Nanobody mutations against a YokE-like PH domain-containing protein

The target is a YokE-like PH domain-containing protein from Paracholeplasma, possibly just one domain of it: MKVNELIDQIKQTSDYSGNKPTYIGILPNDGGIINTFPQAILTFDETTFNVYLFDGLIRLKYAGENYRFSFSDLREIELGKYNFKERYIKLVFSDTRFIAFNYRLKVKDFDVQKENIEAFIDKLEQISTSSN

The starting nanobody, numbered sequentially like the target: QVQLVESGGGLVQAGGSLRLSCAASGFIFSIYEMAWYRQAPGKEREWVAAIKSIGDTTKYADSVKGRFTISRDNAKNTVYLQMNSLKPEDTAVYYCYVDYRGDYWGQGTQVTVSA

Here is the predicted structure of the unmutated complex.
Amino acid sequence: MKVNELIDQIKQTSDYSGNKPTYIGILPNDGGIINTFPQAILTFDETTFNVYLFDGLIRLKYAGENYRFSFSDLREIELGKYNFKERYIKLVFSDTRFIAFNYRLKVKDFDVQKENIEAFIDKLEQISTSSN
Amino acid sequence: QVQLVESGGGLVQAGGSLRLSCAASGFIFSIYEMAWYRQAPGKEREWVAAIKSIGDTTKYADSVKGRFTISRDNAKNTVYLQMNSLKPEDTAVYYCYVDYRGDYWGQGTQVTVSA
């Protein structure tokens, strides 16, 4: 499945908001907020970030499951290496719930992946310095 | 610019201890996982230990479990490796590591364990 086709599915609904879409993998069994599907699109704007989930194995389908989070609710941020090719982000909210996801810097046929996730990381770093 | 500067290496007899330090700068240290790797002469660089951003979770290679302890001080932007019960096979250059949008390594610090 091409990532741009996933983005188009969301845009055909009223659900799409934010910018700089990134393809991410959520771990549904990690005990985090999102426990249904692993394949997702991340978007964000100045105040919020959004996670759009896709059902399926080979033909991924957006069926309306999405989450919107406020950057102002973040309590802890963790960035690191998930495995040889994948990196992770873990975000813990003020109510102690969390999301954790992995991502790759390069995704086939989706050239903006690296710059978009790096923009998201820039935002997380800004929040970390401002929270002092 | 990301900088990682290791220190604390040296020559020690088998059974001895050393504490390595890595001073970090150029990124927001407190939100990144940190790790130690090592490279013995003629071998590939191998992972040794890792520590999550707030210091609550640590992981170790099997070869060092129970002997090495990784820790961090986020107020000082520093990660540590306490190495106890050192063996000659621990002889290597030890590197501090972070994945900050790519691989970043320190210059390394030599640890030599004599029989």

All structures and binding outcomes here are computed, not measured in experiments.

The first mutant puts S30D and Y32E into CDR1, and predicted affinity decreases sharply from the starting design, our initial reference. Binder S30 only grazes target I77, but Y32 rests on target L79 and hydrogen bonds to E125. The mutant has no reliable pose. Plausibly, replacing an aromatic ring with an acid beside the target's glutamate is costly, though S30D may contribute.

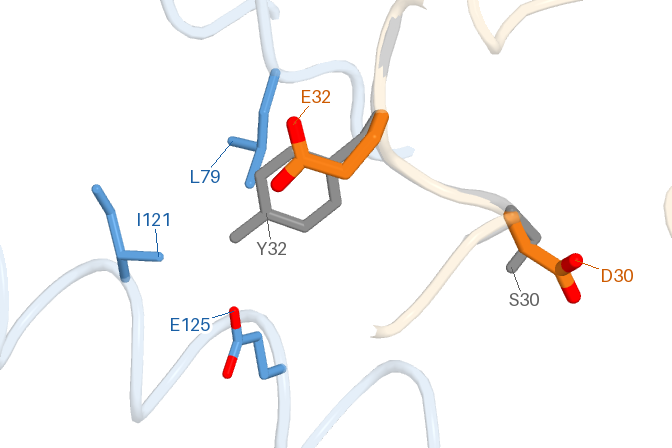
Y32E and S30D near target L79, I121 and E125, with old side chains gray, new ones orange and target residues blue. In every panel, a dashed line is a polar contact in that particular model; only those that persist from model to model count as bonds in the text.

Combining E33G in CDR1 with Y100P in CDR3 also brings a large decrease in predicted affinity. Binder E33 makes a backbone hydrogen bond with target L79, while Y100 hardly reaches E125. Glycine loosens a backbone and proline restricts it, so either could disturb the loops, but no dependable pose emerges to check this.

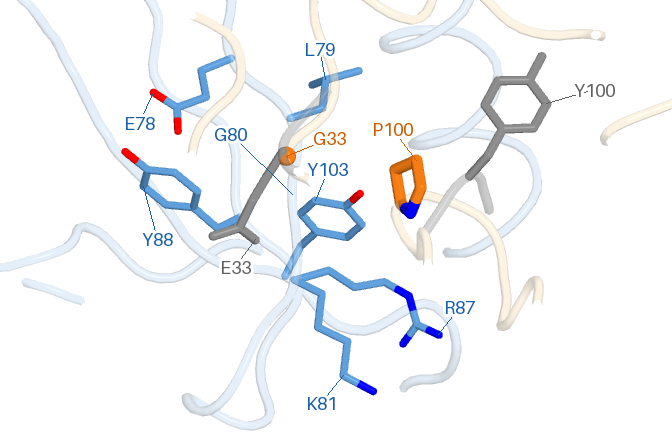
E33G and Y100P with target residues including L79, G80, K81 and R87.

With I31V in CDR1 and K52T in CDR2, predicted affinity is about unchanged. Valine loses isoleucine's packing on target L79 and E125 but keeps I77 and the backbone bond to L79. Threonine lies against target E78 as lysine does, and binder Y97 gains packing on K81. The lysine's charge looks dispensable, and the reference stays.

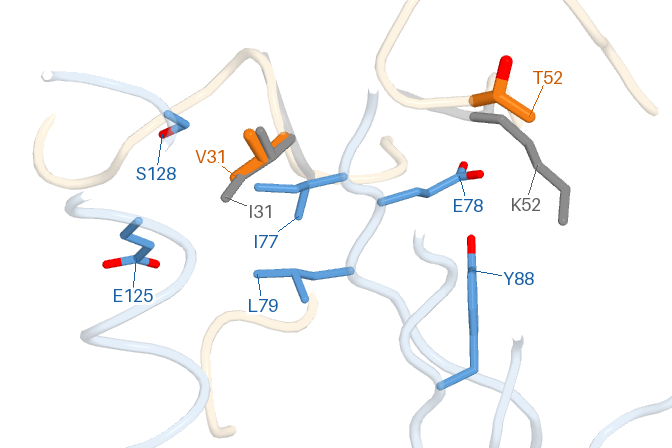
I31V and K52T with target I77, E78, L79 and E125.

Y32D with Y97V in CDR3 makes predicted affinity decrease steeply, again without a credible pose. Binder Y97 has only a glancing contact with target K81, so I suspect position 32, where another acid replaces the tyrosine serving target L79 and E125. The pair doesn't isolate that effect.

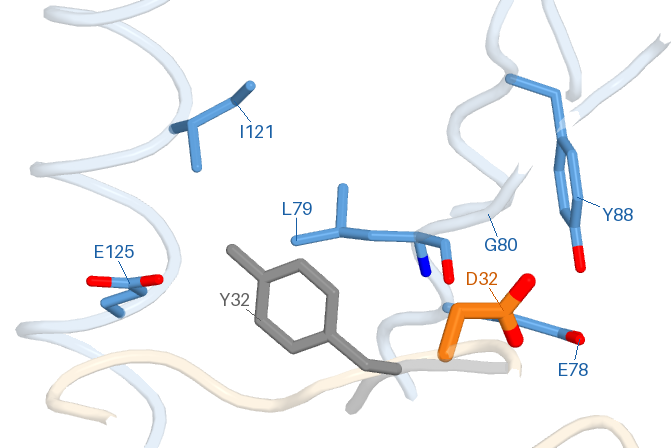
Y32D laid onto the reference pose, near target L79, I121 and E125.

For D56G in CDR2 plus D99T in CDR3, predicted affinity increases, and this becomes the reference. Position 56 makes no lasting target contact either way. Threonine 99 swaps a salt bridge with target R87 for a hydrogen bond and adds G80 to its packing on K81 and R87. Binder S53 stops packing on target E78, while I54 gains packing on E78 and K90 and a backbone bond to E78. Glycine may let CDR2 settle better, but neither mutation can take sole credit.

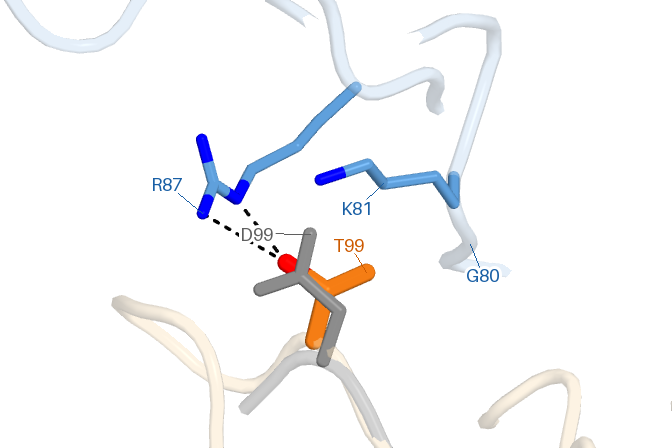
D99T with target G80, K81 and R87.

I31L alone leaves predicted affinity essentially level. Leucine keeps the packing on target I77, L79 and E125 and the backbone bond to L79, and also reaches S128. This spot seems to accept either aliphatic shape, and the reference keeps isoleucine.

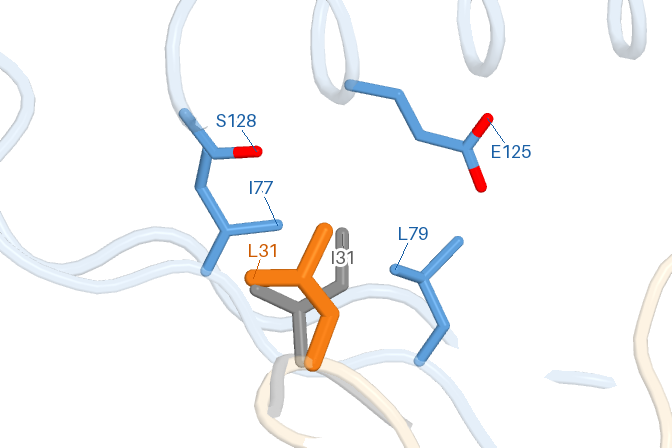
I31L with target I77, L79, E125 and S128.

When S53N in CDR2 joins Y97Q, predicted affinity decreases greatly. Asparagine retains the backbone bond to target E78, trading serine's side-chain bond there for packing and a bond to the I77 backbone. Glutamine abandons the packing and hydrogen bond that Y97 makes with target K81 in this reference. Binder T99 also loses its G80 and K81 packing and its R87 bond, and new backbone bonds from binder Y100 and R101 to R87 apparently don't compensate.

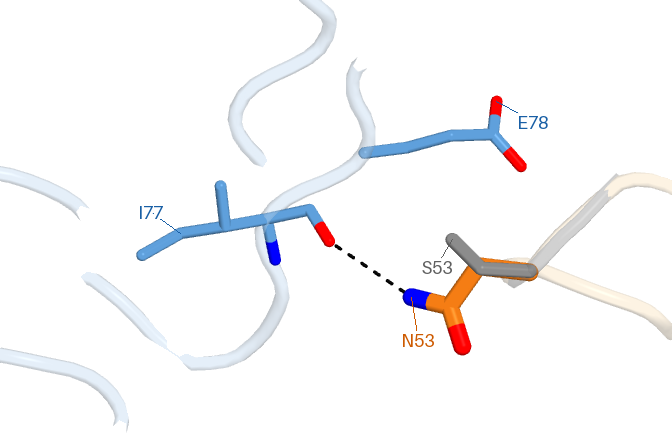
S53N with target I77 and E78.

Shortening CDR2's isoleucine with I54V decreases predicted affinity. Isoleucine covers target E76, I77, E78 and K90 and makes a backbone bond to E78, whereas valine keeps only E76. Binder S53 loses a hydrogen bond to E78 too. The extra carbon probably helps seat the loop across these strands, where even charged side chains offer nonpolar stems to pack against.

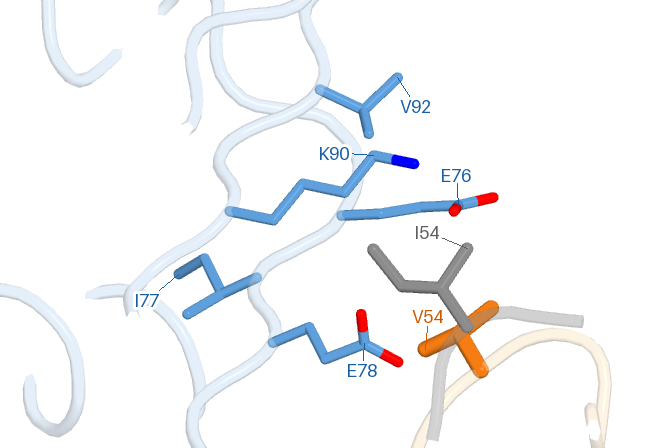
I54V with target E76, I77, E78, K90 and V92.

F27N in CDR1 and G102D in CDR3 produce a large decrease in predicted affinity. Both original residues sit at the fringe of the interface. Asparagine picks up target T129 as binder I28 loses it. Aspartate forms a salt bridge with target K114 but lies close to the like-charged E118, and binder T99 loses its K81 packing and R87 bond. Repulsion and a distorted CDR3 may outweigh the new bridge.

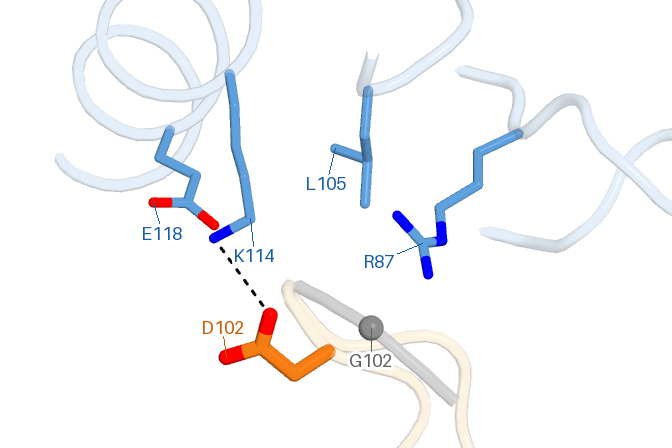
G102D with target R87, L105, K114 and E118.

Pair Y32K with Y100L and predicted affinity decreases heavily. Lysine still packs on target L79, and binder E33 gains packing on Y88, but both tyrosines' hydrogen bonds to target E125 disappear. Leucine merely brushes R87. The positive charge at 32 finds no salt bridge, so losing both bonds to E125 is a plausible explanation.

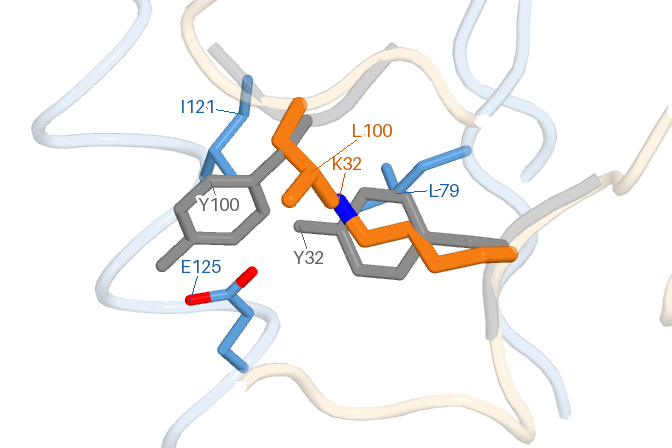
Y32K and Y100L with target L79, I121 and E125.

K52G by itself increases predicted affinity and is carried into the reference. Glycine gives up most of lysine's contact with target E78, and binder S53 loses a bond there. In exchange, binder E33 packs against and hydrogen bonds to target Y88, and I54 reaches V92. Removing the long side chain likely lets its neighbors fit more closely.

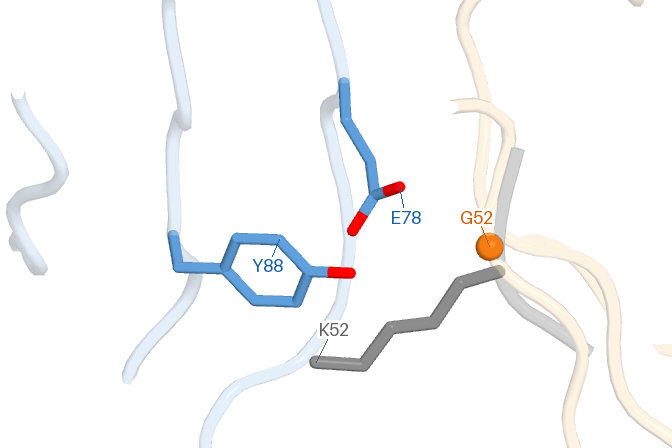
K52G with target E78 and Y88.

I31Y together with S53N decreases predicted affinity by a wide margin. Tyrosine keeps isoleucine's contacts and adds hydrogen bonds to target S128 and the L124 backbone. Asparagine adds a bond to target E76 and packing on E78. Meanwhile binder I28 loses target T129, I54 loses E76, and E33 loses its Y88 bond. The larger side chains may be gaining contacts by displacing their neighbors.

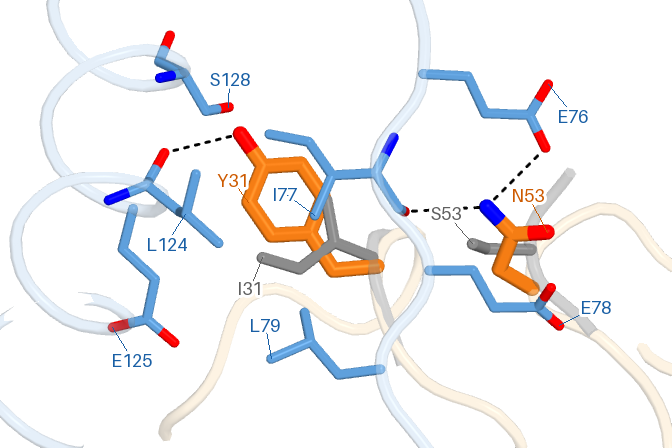
I31Y and S53N with target E76, I77, E78, L79, L124 and S128.

The CDR2 mutations G52R and S53D give a steep decrease in predicted affinity. Arginine packs on target E78 and Y88 and hydrogen bonds to Y88, while binder E33 loses its hold on that tyrosine. Aspartate drops serine's bond to the target I77 backbone, and binder I54 no longer packs on I77. Crowding at 52 and an acid beside target E78 are both reasonable suspects.

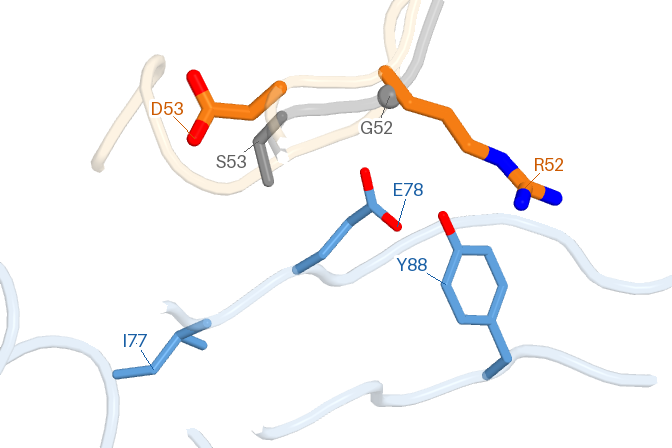
G52R and S53D with target I77, E78 and Y88.

With I28L and I31S in CDR1, predicted affinity decreases. Leucine holds target T129 but loses E125. Serine keeps I77 and the backbone bond to L79 but sheds packing on L79, E125 and S128. Binder S53 regains a bond to target E78, which seemingly cannot offset the thinner nonpolar contact with the helix.

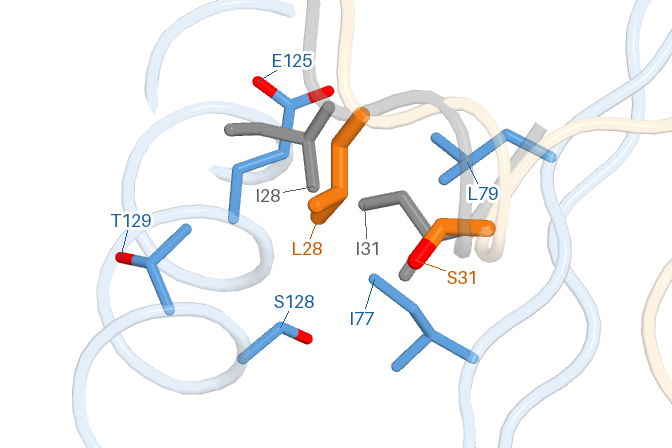
I28L and I31S with target I77, L79, E125, S128 and T129.

Reverting CDR3 with T99D makes no real difference to predicted affinity, so threonine stays. Aspartate restores the salt bridge with target R87, but binder D103 loses its own bridge to R87 and Y97 stops packing on K81. The bridge appears simply to change hands. This also suggests that D99T alone doesn't explain the earlier gain with D56G.

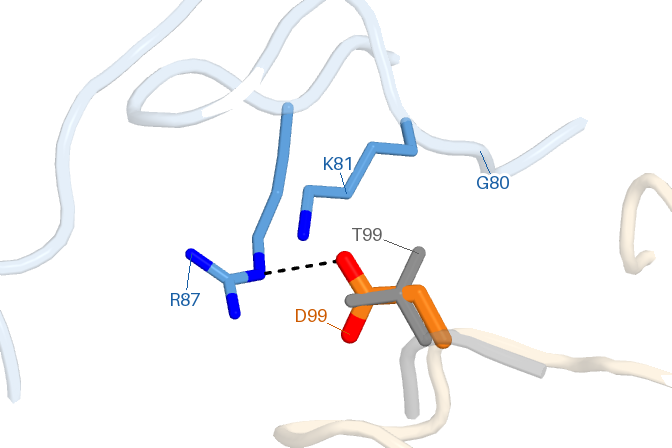
T99D with target G80, K81 and R87.

Introducing T99L and Y100R increases predicted affinity, making this the reference. Leucine packs along target K81 and R87 without threonine's hydrogen bond. Arginine turns a faint contact with target E125 into a salt bridge, and binder R101 gains a backbone bond to R87. Binder I28 loses its T129 packing, Y97 its K81 bond and D103 its R87 bridge. A positive charge suits the acidic helix, though the two mutations' contributions can't be separated.

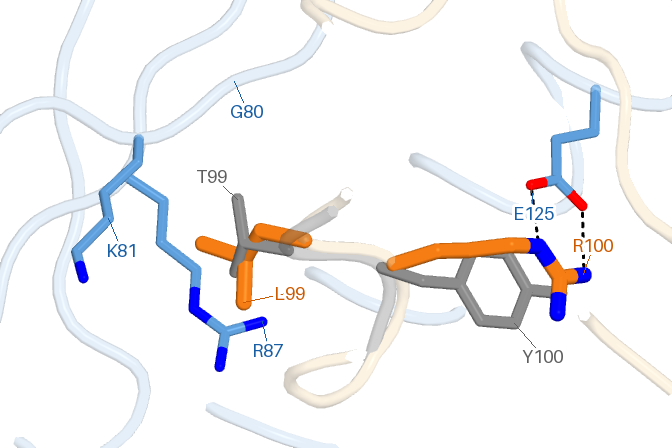
T99L and Y100R with target G80, K81, R87 and E125.

That mutant is the best overall. It carries K52G, D56G, D99L and Y100R relative to the start, with a confidently modelled interface and much higher predicted affinity: QVQLVESGGGLVQAGGSLRLSCAASGFIFSIYEMAWYRQAPGKEREWVAAIGSIGGTTKYADSVKGRFTISRDNAKNTVYLQMNSLKPEDTAVYYCYVLRRGDYWGQGTQVTVSA

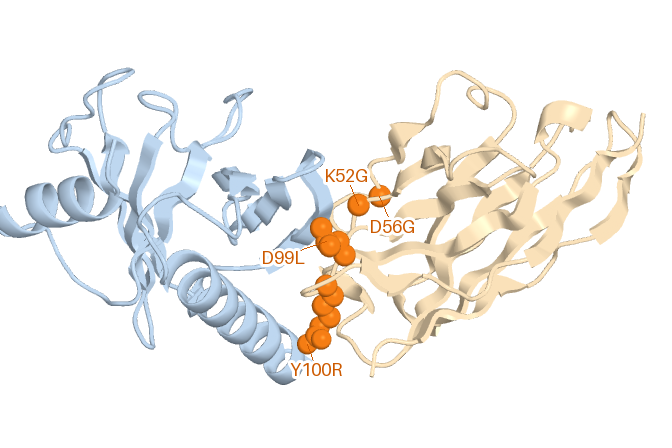
The final complex, target pale blue and binder pale orange, with side chains that differ from the start as orange spheres.

The predictions favor a binder that grips the target's I77–K81 strand through backbone hydrogen bonds, from binder 31 and 33 to L79 and from 53 and 54 to E78. Around these they favor an aliphatic residue at 31, tyrosine at 32, serine at 53 and isoleucine at 54. Glycine at 52 appears to make room for binder E33 to meet target Y88, and glycine at 56 belongs to an improved pair. In CDR3, the favored design lays Y97 against target K81 and L99 against K81 and R87, while arginines at 100 and 101 pair with E125 and D122 on the acidic helix. Position 99 need not be charged.

The predictions disfavor shortening I54. With less certainty, since these were paired mutations, they also disfavor charges at 32, asparagine or aspartate at 53, arginine at 52, serine or tyrosine at 31, replacing Y97, glycine at 33 with proline at 100, and an acid near target E118. A new hydrogen bond or salt bridge is worth judging by what its neighbors lose.